Substitutions in a minibinder modelled against an HPt domain

A phenylalanine on one of the target's helices is the landmark of this site, with aliphatic side chains beside it and histidines and a lysine farther along the surface. The target is an HPt domain-containing protein from Reichenbachiella sp. 5M10, and the sequence used may be a single domain of it. The binder is a 92-residue minibinder. Nothing here was measured: every structure and outcome is a computed prediction.

Target sequence: MTSKPNMSNIQAMSRGNKTFEDALLTVVRQELPEEILVFEECIAHLRWMDAAECVHKIKHKISLLGMEEAFLRAEEYENQLKKGESFGEVEFRKLLDSMKTFLEL

Starting binder sequence: MKKKKKEKLEELREVIAEFDPFFLILKEIKKNSKDPDDYEDDIQFYAELLFKAAQILLEEAFKQAKDDGDDEAIEIIEELRDKVYDFYNEVV

The predicted pose of the binder on its target:
């Protein structure tokens, strides 16, 4: 069971080609910080639906980094935000921190 | 120098060729989906991810070829760029 970021899905896509892997990681490293910034602004302004959109984008990167259980938890959090509820924010923020650490951001 | 540039260009060609089967897989998923809306976001995400990754590699190679004045490399890189756009446009 994988709740920590890992390279398994990226390596499967690249078939072991490091140049391909590095290009995929570069895209994620370029996009994730801005997505997190927008998420933080949405939460700070109580824009729950816009925050849900940010979570939606980020959860694809969660899946790309091989975190199947975390993806399901992010999906539950996204649904709570769509209902105007904030349950799961603390757990989601911990997930974001682990992704940033893994990506050296 | 000429051998290193040719070897690096062949590596780029090989990496770009690896994108084709992924774009084909995404196209088949989109075509065969029971509910196209269920997979549309996933297909869009992976198509854009693959496209952006390819563009990073091609842009870096293009800048180097342009700085080197290597017109042959420029033509090859432009051909690969067109191929990547074709892959992407067939999915999205």
């Amino acid at each position: 069971m994988t709740s920590k970021p890992n390279m398994s899905n990226i390596q499967a896509m690249s078939r072991g080609n490091k140049t391909f892997e590095d290009a995929l990681l570069t895209v994620v490293r370029q996009e994730l910080p801005e997505e997190i910034l927008v998420f933080e602004e949405c939460i700070a302004h109580l824009r729950w639906m816009d925050a849900a959109e940010c979570v939606h984008k980020i959860k694809h990167k969660i899946s790309l980094l091989g975190m199947e259980e975390a993806f399901l938890r992010a999906e539950e959090y996204e649904n709570q935000l769509k209902k105007g509820e904030s349950f799961g924010e603390v757990e989601f923020r911990k997930l974001l921190d682990s992704m940033k650490t893994f990506l050296e951001l | 120098m000429k051998k290193k540039k040719k070897e690096k260009l062949e590596e780029l060609r090989e990496v770009i060729a690896e994108f084709d089967p992924f774009f084909l897989i995404l196209k088949e998923i989109k075509k065969n989906s029971k509910d196209p809306d269920d997979y549309e976001d996933d297909i869009q995400f992976y198509a854009e991810l693959l496209f952006k990754a390819a563009q990073i590699l091609l842009e870096e190679a293009f800048k180097q070829a342009k700085d080197d004045g290597d017109d042959e490399a420029i033509e090859i890189i432009e051909e690969l760029r067109d191929k990547v756009y074709d892959f992407y446009n067939e999915v999205v």

In the starting model, the landmark, target Phe20, is surrounded by binder Val15, Glu18, Phe19 and Phe22 from helix 1 and Leu50 from helix 2. Binder helix 2 runs across the site, from target His56 and His60 at one end to target Thr19, Ala23 and Thr26 at the other. Each step alters the baseline, meaning the best design so far, and is compared with it. Substitutions always refer to the binder.

Step 1. I56E, in helix 2, ranks worse than the starting design. Binder Ile56 packs against target Thr26 and Val27. Glutamate still touches Thr26 and adds a hydrogen bond to target Gln30, but loses Val27. The likely reading is that a polar bond, which must compete with water, does not repay the loss of nonpolar contact with the valine. Ile56 stays.

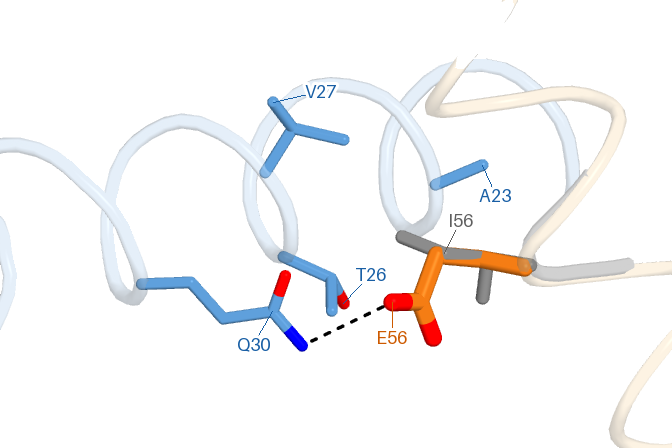
I56E beside target Ala23, Thr26, Val27 and Gln30, with the old side chain in gray, the new one in orange and target residues in blue. Each close-up shows one of several predicted models, with close polar atoms joined by dashes; a bond that most other predictions lack is treated as absent in the text.

Step 2. E11D, in helix 1, leaves the ranking essentially unchanged. Neither glutamate nor aspartate makes a lasting contact with the target from this position. The substitution keeps the negative charge and shortens the side chain by one carbon, a difference the interface apparently does not register. The baseline stands.

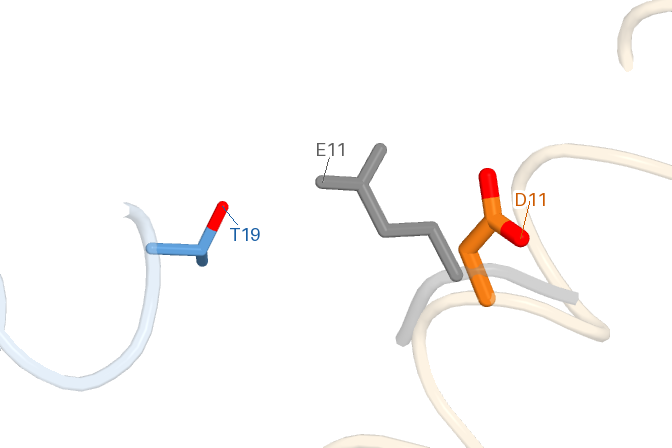
E11D, with target Thr19 drawn nearby.

Step 3. E18L + D42A outperforms the baseline in silico. In helix 1, binder Glu18 forms a salt bridge with target Arg15 and rests on target Phe20. Leucine gives up the bridge, keeps Phe20 and adds packing against Asn17 in a target loop. In helix 2, binder Asp42 donates its place to an alanine that only grazes target His60, so a hydrogen bond to that histidine is lost. Nearby, binder Phe45 gains contact with target Leu64. A leucine plausibly suits the aromatic face of Phe20 better than a charged group does, and a smaller residue at 42 may let helix 2 settle, but their separate contributions are unknown. Both enter the baseline.

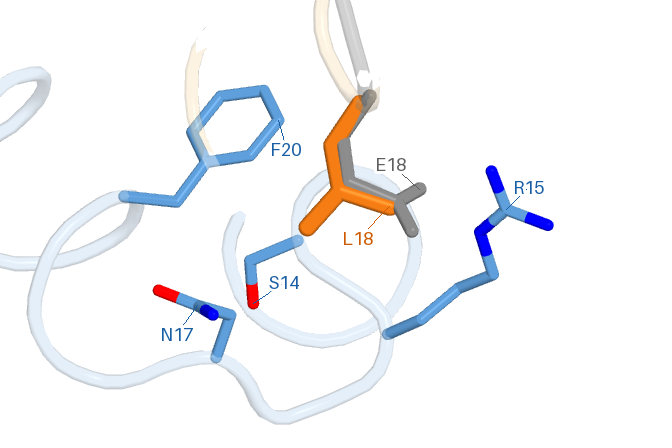
E18L with target Ser14, Arg15, Asn17 and Phe20.

Step 4. With F45A, in helix 2, the modelled interface deteriorates sharply. The ring of binder Phe45 spans target His60, Lys61 and Leu64, whereas alanine reaches only His60. The losses spread: binder Asp41 no longer hydrogen-bonds to target His56, binder Tyr46 leaves target Met13, and binder Leu49 leaves target Leu24. A new hydrogen bond from Tyr46 to target Ser63 does not compensate. The pattern suggests that the ring both covers this patch and seats the surrounding helix. Phe45 is retained.

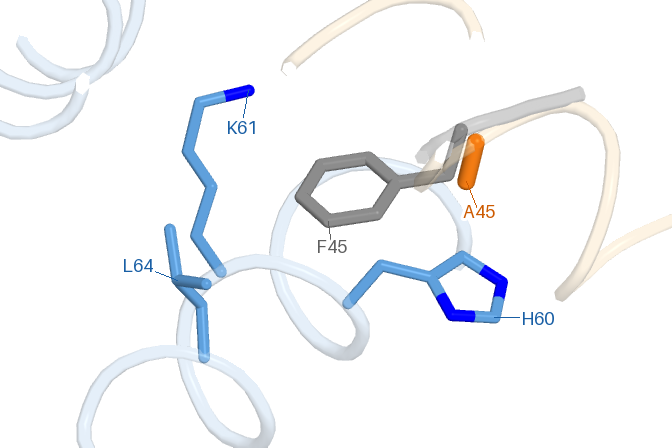
F45A facing target His60, Lys61 and Leu64.

Step 5. Y46W, at the next position of helix 2, is disfavored by the calculation. Binder Tyr46 lies against target Met13. Tryptophan keeps that contact and extends to target Leu64, but binder Phe45 loses its own contact with Leu64. The larger ring may therefore crowd its neighbor, taking over a surface that was already covered. Tyrosine remains in the baseline.

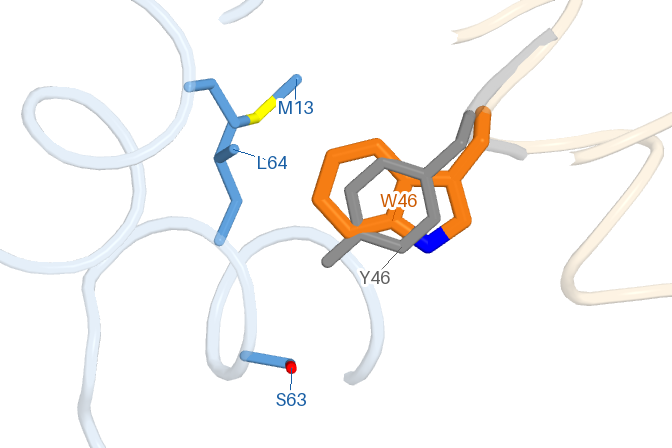
Y46W with target Met13, Ser63 and Leu64.

Step 6. E11I + F45H ranks far worse. The model cannot place this binder on the target with confidence, so there are no new contacts to interpret. In the baseline, binder Glu11 of helix 1 has no stable target contact, while Phe45 of helix 2 covers target His60, Lys61 and Leu64. Histidine is smaller and more polar than phenylalanine, which makes it the likelier cause given step 4, although the pairing prevents a firm attribution. Neither substitution is kept.

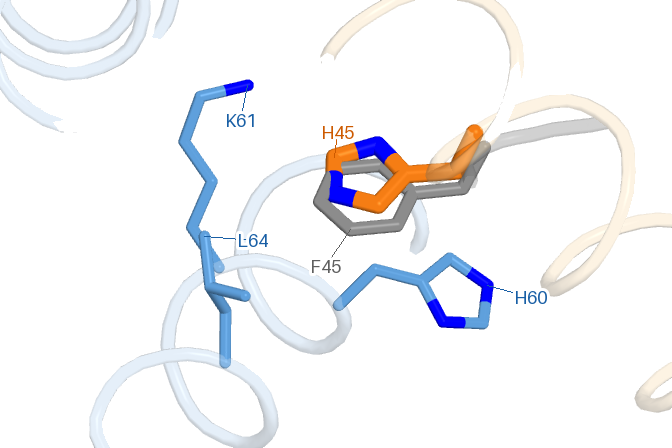
F45H with target His60, Lys61 and Leu64.

Step 7. K31E, in helix 1, is favored by the calculation. Neither the lysine nor the glutamate has a persistent contact with the target, so the contacts do not explain the gain. Reversing a charge could alter interactions within the binder or its long-range electrostatics, but both ideas are conjecture. K31E is carried forward.

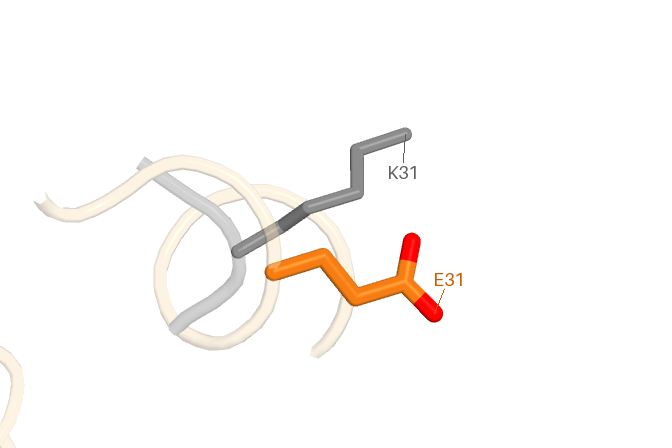
K31E, with no target residue close enough to be drawn.

Step 8. E11N makes no appreciable difference in silico. The neutral amide, like the glutamate it replaces, stays clear of the target. Together with step 2, this suggests that neither the exact length nor the charge of a polar side chain matters much at this helix 1 position. Glu11 stays.

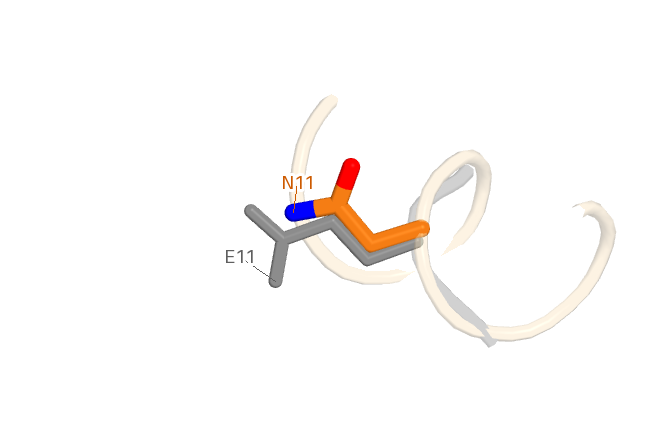
E11N, with no target residue within drawing range.

Step 9. F45L + L49W, a turn apart on helix 2, underperforms the baseline by a wide margin. Binder Leu49 sits among target Leu24, Val27 and Leu64, an aliphatic patch well matched to leucine. Tryptophan leaves Leu24 and Val27, hydrogen-bonds to target Glu31 and lies on target His60, Lys61 and Leu64, the surface formerly held by Phe45. Leucine at 45 touches only target Lys57 and His60, and the hydrogen bond from binder Asp41 to target His56 disappears. The indole appears too large for the leucine's place, and its move onto the neighboring patch does not rescue the design. The blame cannot be divided between the two substitutions, and both are dropped.

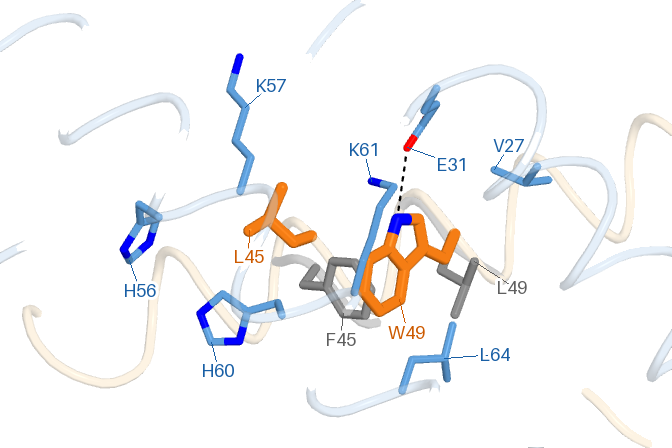
F45L + L49W with target Val27, Glu31, His56, Lys57, His60, Lys61 and Leu64.

Step 10. L18I, in helix 1, ranks worse. Binder Leu18 touches both target Asn17 and Phe20, but isoleucine keeps only Phe20. The two side chains have the same size and similar hydrophobicity, with isoleucine branching closer to the backbone. In this baseline, that shape may leave it short of the target loop. Leu18 is kept.

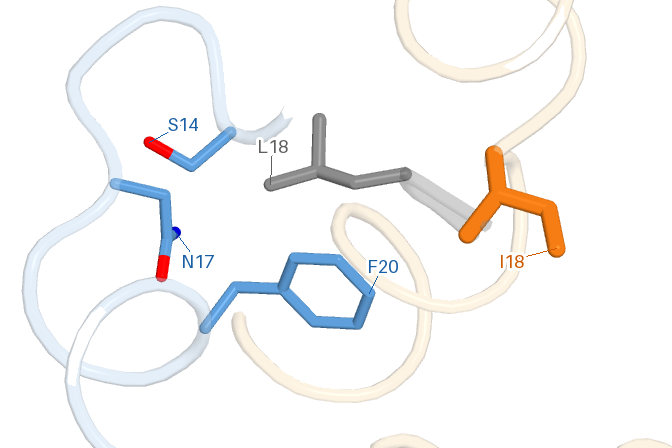
L18I with target Ser14, Asn17 and Phe20.

Step 11. A42G + F45L, both in helix 2, underperforms in silico. Binder Ala42 just brushes target His60, and glycine makes similarly faint contact with target His56 and His60. Leucine at 45 again trades target Lys61 and Leu64 for Lys57 while keeping His60. As in step 4, binder Asp41 loses its hydrogen bond to His56 and binder Tyr46 loses target Met13. The resemblance points toward the missing ring, though glycine could also loosen the helix. The baseline is unchanged.

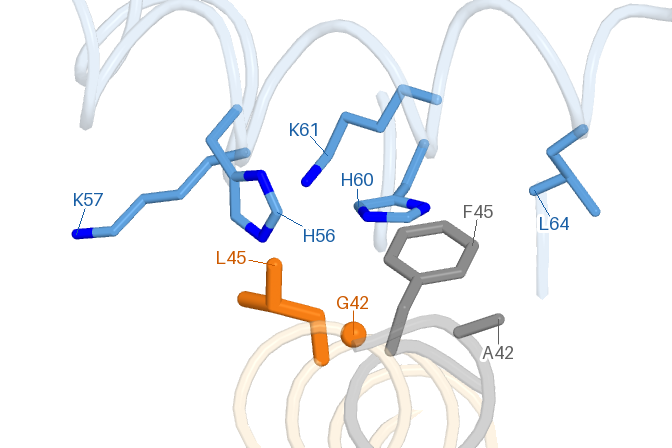
A42G + F45L with target His56, Lys57, His60, Lys61 and Leu64.

Step 12. With P21D, in helix 1, the modelled interface improves. Binder Pro21 has no stable target contact, and aspartate only just reaches target Arg15, without a salt bridge. Elsewhere, binder Val15 gains target Asn17, while binder Phe22 loses target Phe20. Replacing proline restores a backbone amide hydrogen and may let the helix adjust against the target loop. A negative charge near the arginine may also help, but the contacts do not distinguish these explanations. P21D joins the baseline.

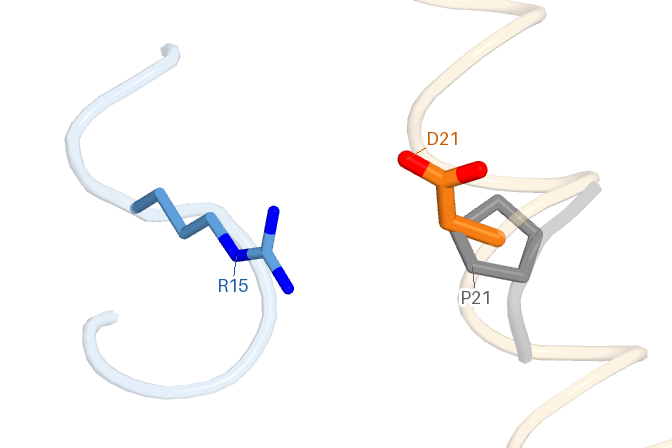
P21D near target Arg15.

Step 13. E11N, now on the baseline containing Asp21, again ranks about level. Binder position 11 makes no regular contact with the target as either glutamate or asparagine. The change farther along helix 1 has evidently not drawn it into the interface, and the substitution is not adopted.

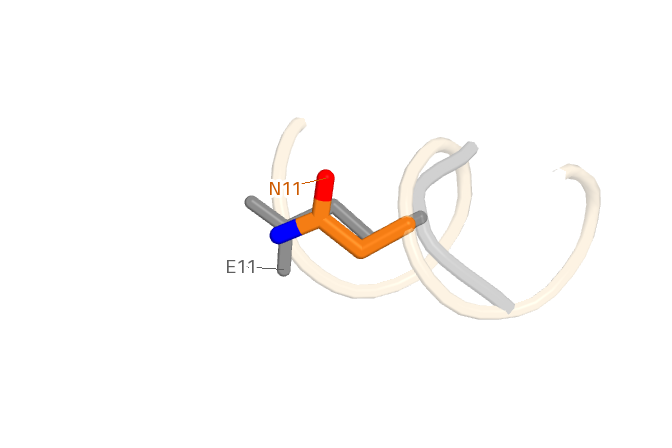
E11N in the Asp21 background, with no target residue near enough to show.

Step 14. A53I + L57Y, in helix 2, is strongly disfavored, and the calculation yields no reliable arrangement of the complex. In the baseline, binder Ala53 fits against target Ala23 and Leu24, and binder Leu57 against target Thr19 and Ala23. Such short side chains as the two alanines imply that the helices approach closely here. Adding bulk at both positions probably holds them apart, although either substitution alone might be responsible. Ala53 and Leu57 remain.

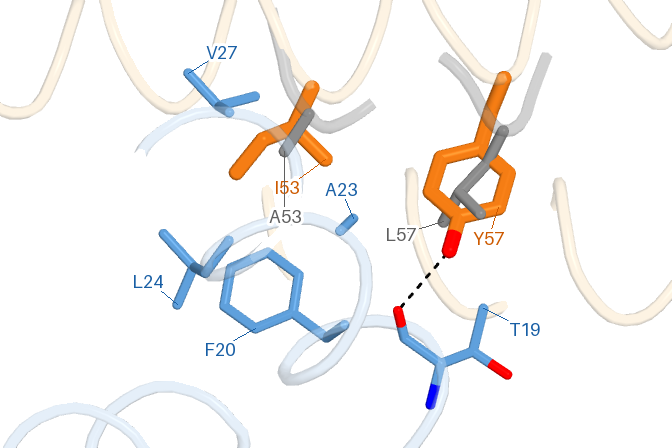
A53I + L57Y with target Thr19, Phe20, Ala23, Leu24 and Val27.

Step 15. K3E + L18I, both in helix 1, is neither favored nor disfavored. Binder position 3, near the N terminus, does not engage the target with either charge. Isoleucine at 18 this time keeps both target Asn17 and Phe20, just as leucine does. The pair alone cannot show whether both substitutions are neutral or one offsets the other. Neither is carried forward.

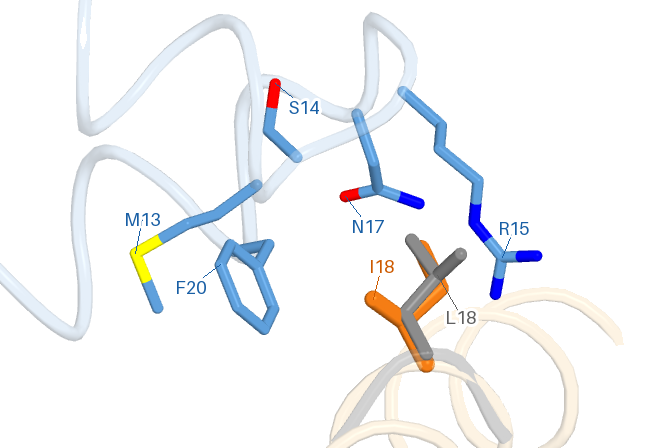
L18I with target Met13, Ser14, Arg15, Asn17 and Phe20.

Step 16. L18I alone also ranks about the same as the baseline. Isoleucine again packs against target Asn17 and Phe20, so it needs no help from K3E. The contrast with step 10 is instructive, because the two baselines differ only by P21D. Isoleucine seems to be tolerated when the surrounding helix lets it keep the Asn17 contact. It offers no advantage, and Leu18 stays.

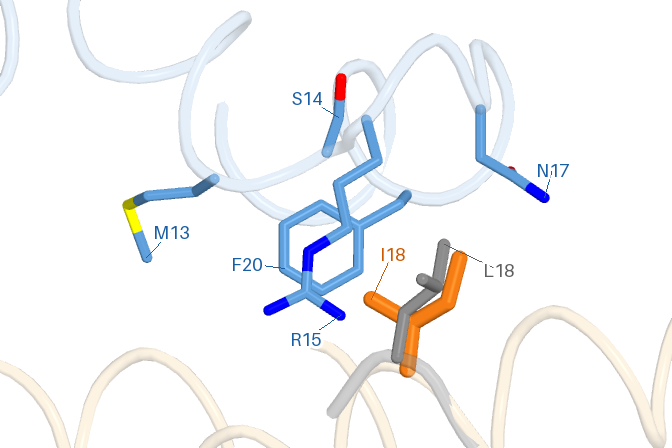
L18I as a single substitution, with target Met13, Ser14, Arg15, Asn17 and Phe20.

Step 17. I16F, in helix 1, has no clear effect on the ranking. Neither side chain makes steady contact with the target, but the neighbors shift: binder Leu18 gains target Ser14 and Arg15, and binder Val15 loses target Asn17. These changes around the loop may cancel or may simply matter little. Ile16 is retained.

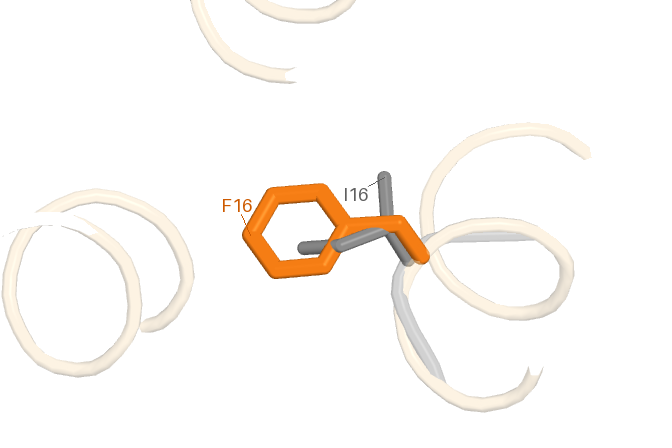
I16F, with no target residue close enough to appear.

Step 18. A17G, in helix 1, performs on a par with the baseline in silico. Binder Ala17 has no lasting target contact, and neither does glycine. Glycine generally destabilizes helices, but no such cost is evident in this comparison. The baseline keeps alanine.

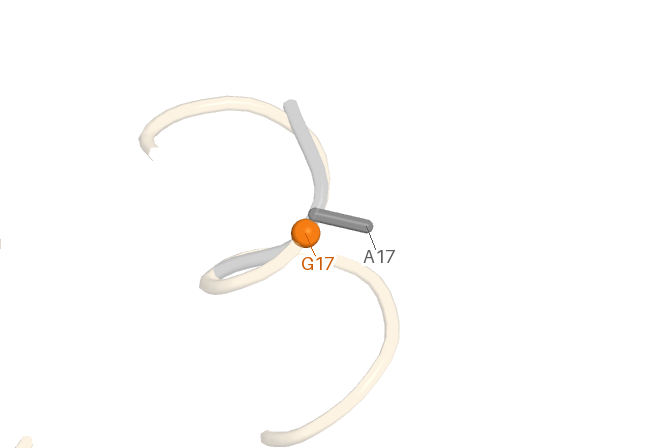
A17G, with no target residue in drawing range.

The best design overall is the baseline established in step 12, carrying E18L + P21D + K31E + D42A. It ranks far better than the starting design, and its interface is predicted with confidence.

Final binder sequence: MKKKKKEKLEELREVIALFDDFFLILKEIKENSKDPDDYEDAIQFYAELLFKAAQILLEEAFKQAKDDGDDEAIEIIEELRDKVYDFYNEVV

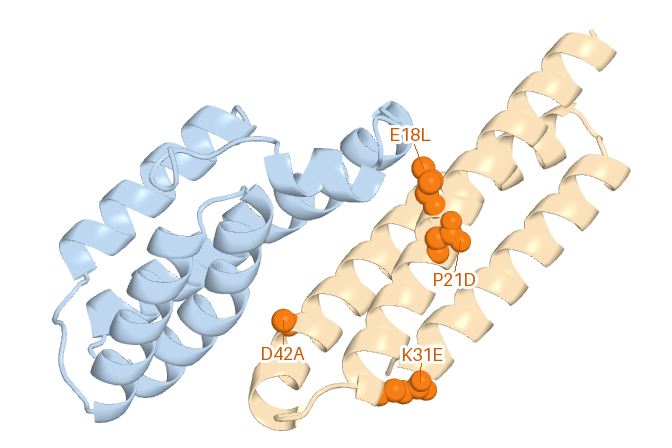
The whole final complex, with the target in pale blue, the binder in pale orange and the side chains that differ from the start as orange spheres.

For this target, the predictions favor a largely nonpolar interface with closely matched side-chain sizes. On binder helix 2, the best-supported requirement is phenylalanine at 45, covering target His60, Lys61 and Leu64. Every design that replaces it ranks lower, though only alanine is tested alone. Tyrosine at 46, against target Met13 and Leu64, is preferred to tryptophan, and isoleucine at 56, against target Thr26, is preferred to glutamate. Paired substitutions give weaker support for leucine at 49 on target Leu24, Val27 and Leu64, and for alanine at 53 and leucine at 57 around target Ala23. The salt bridge from binder Lys52 to target Glu31 and the packing of binder Asp41 on target His56 are present in the final model but untested.

Around target Phe20, the final model places binder Val15, Leu18, Phe19 and Leu50, with binder Phe22 on target Met13. The calculation favors an aliphatic residue at 18 that also reaches target Asn17, leucine being the more dependable choice, introduced together with alanine at 42. It also prefers aspartate to proline at 21 and, for reasons the contacts do not reveal, glutamate to lysine at binder position 31. Polar exchanges at 11 and the substitutions tried at 3, 16 and 17 change little. The predictions argue against removing the ring at 45, enlarging the residues that fit closely along helix 2, and giving up nonpolar packing for a new hydrogen bond.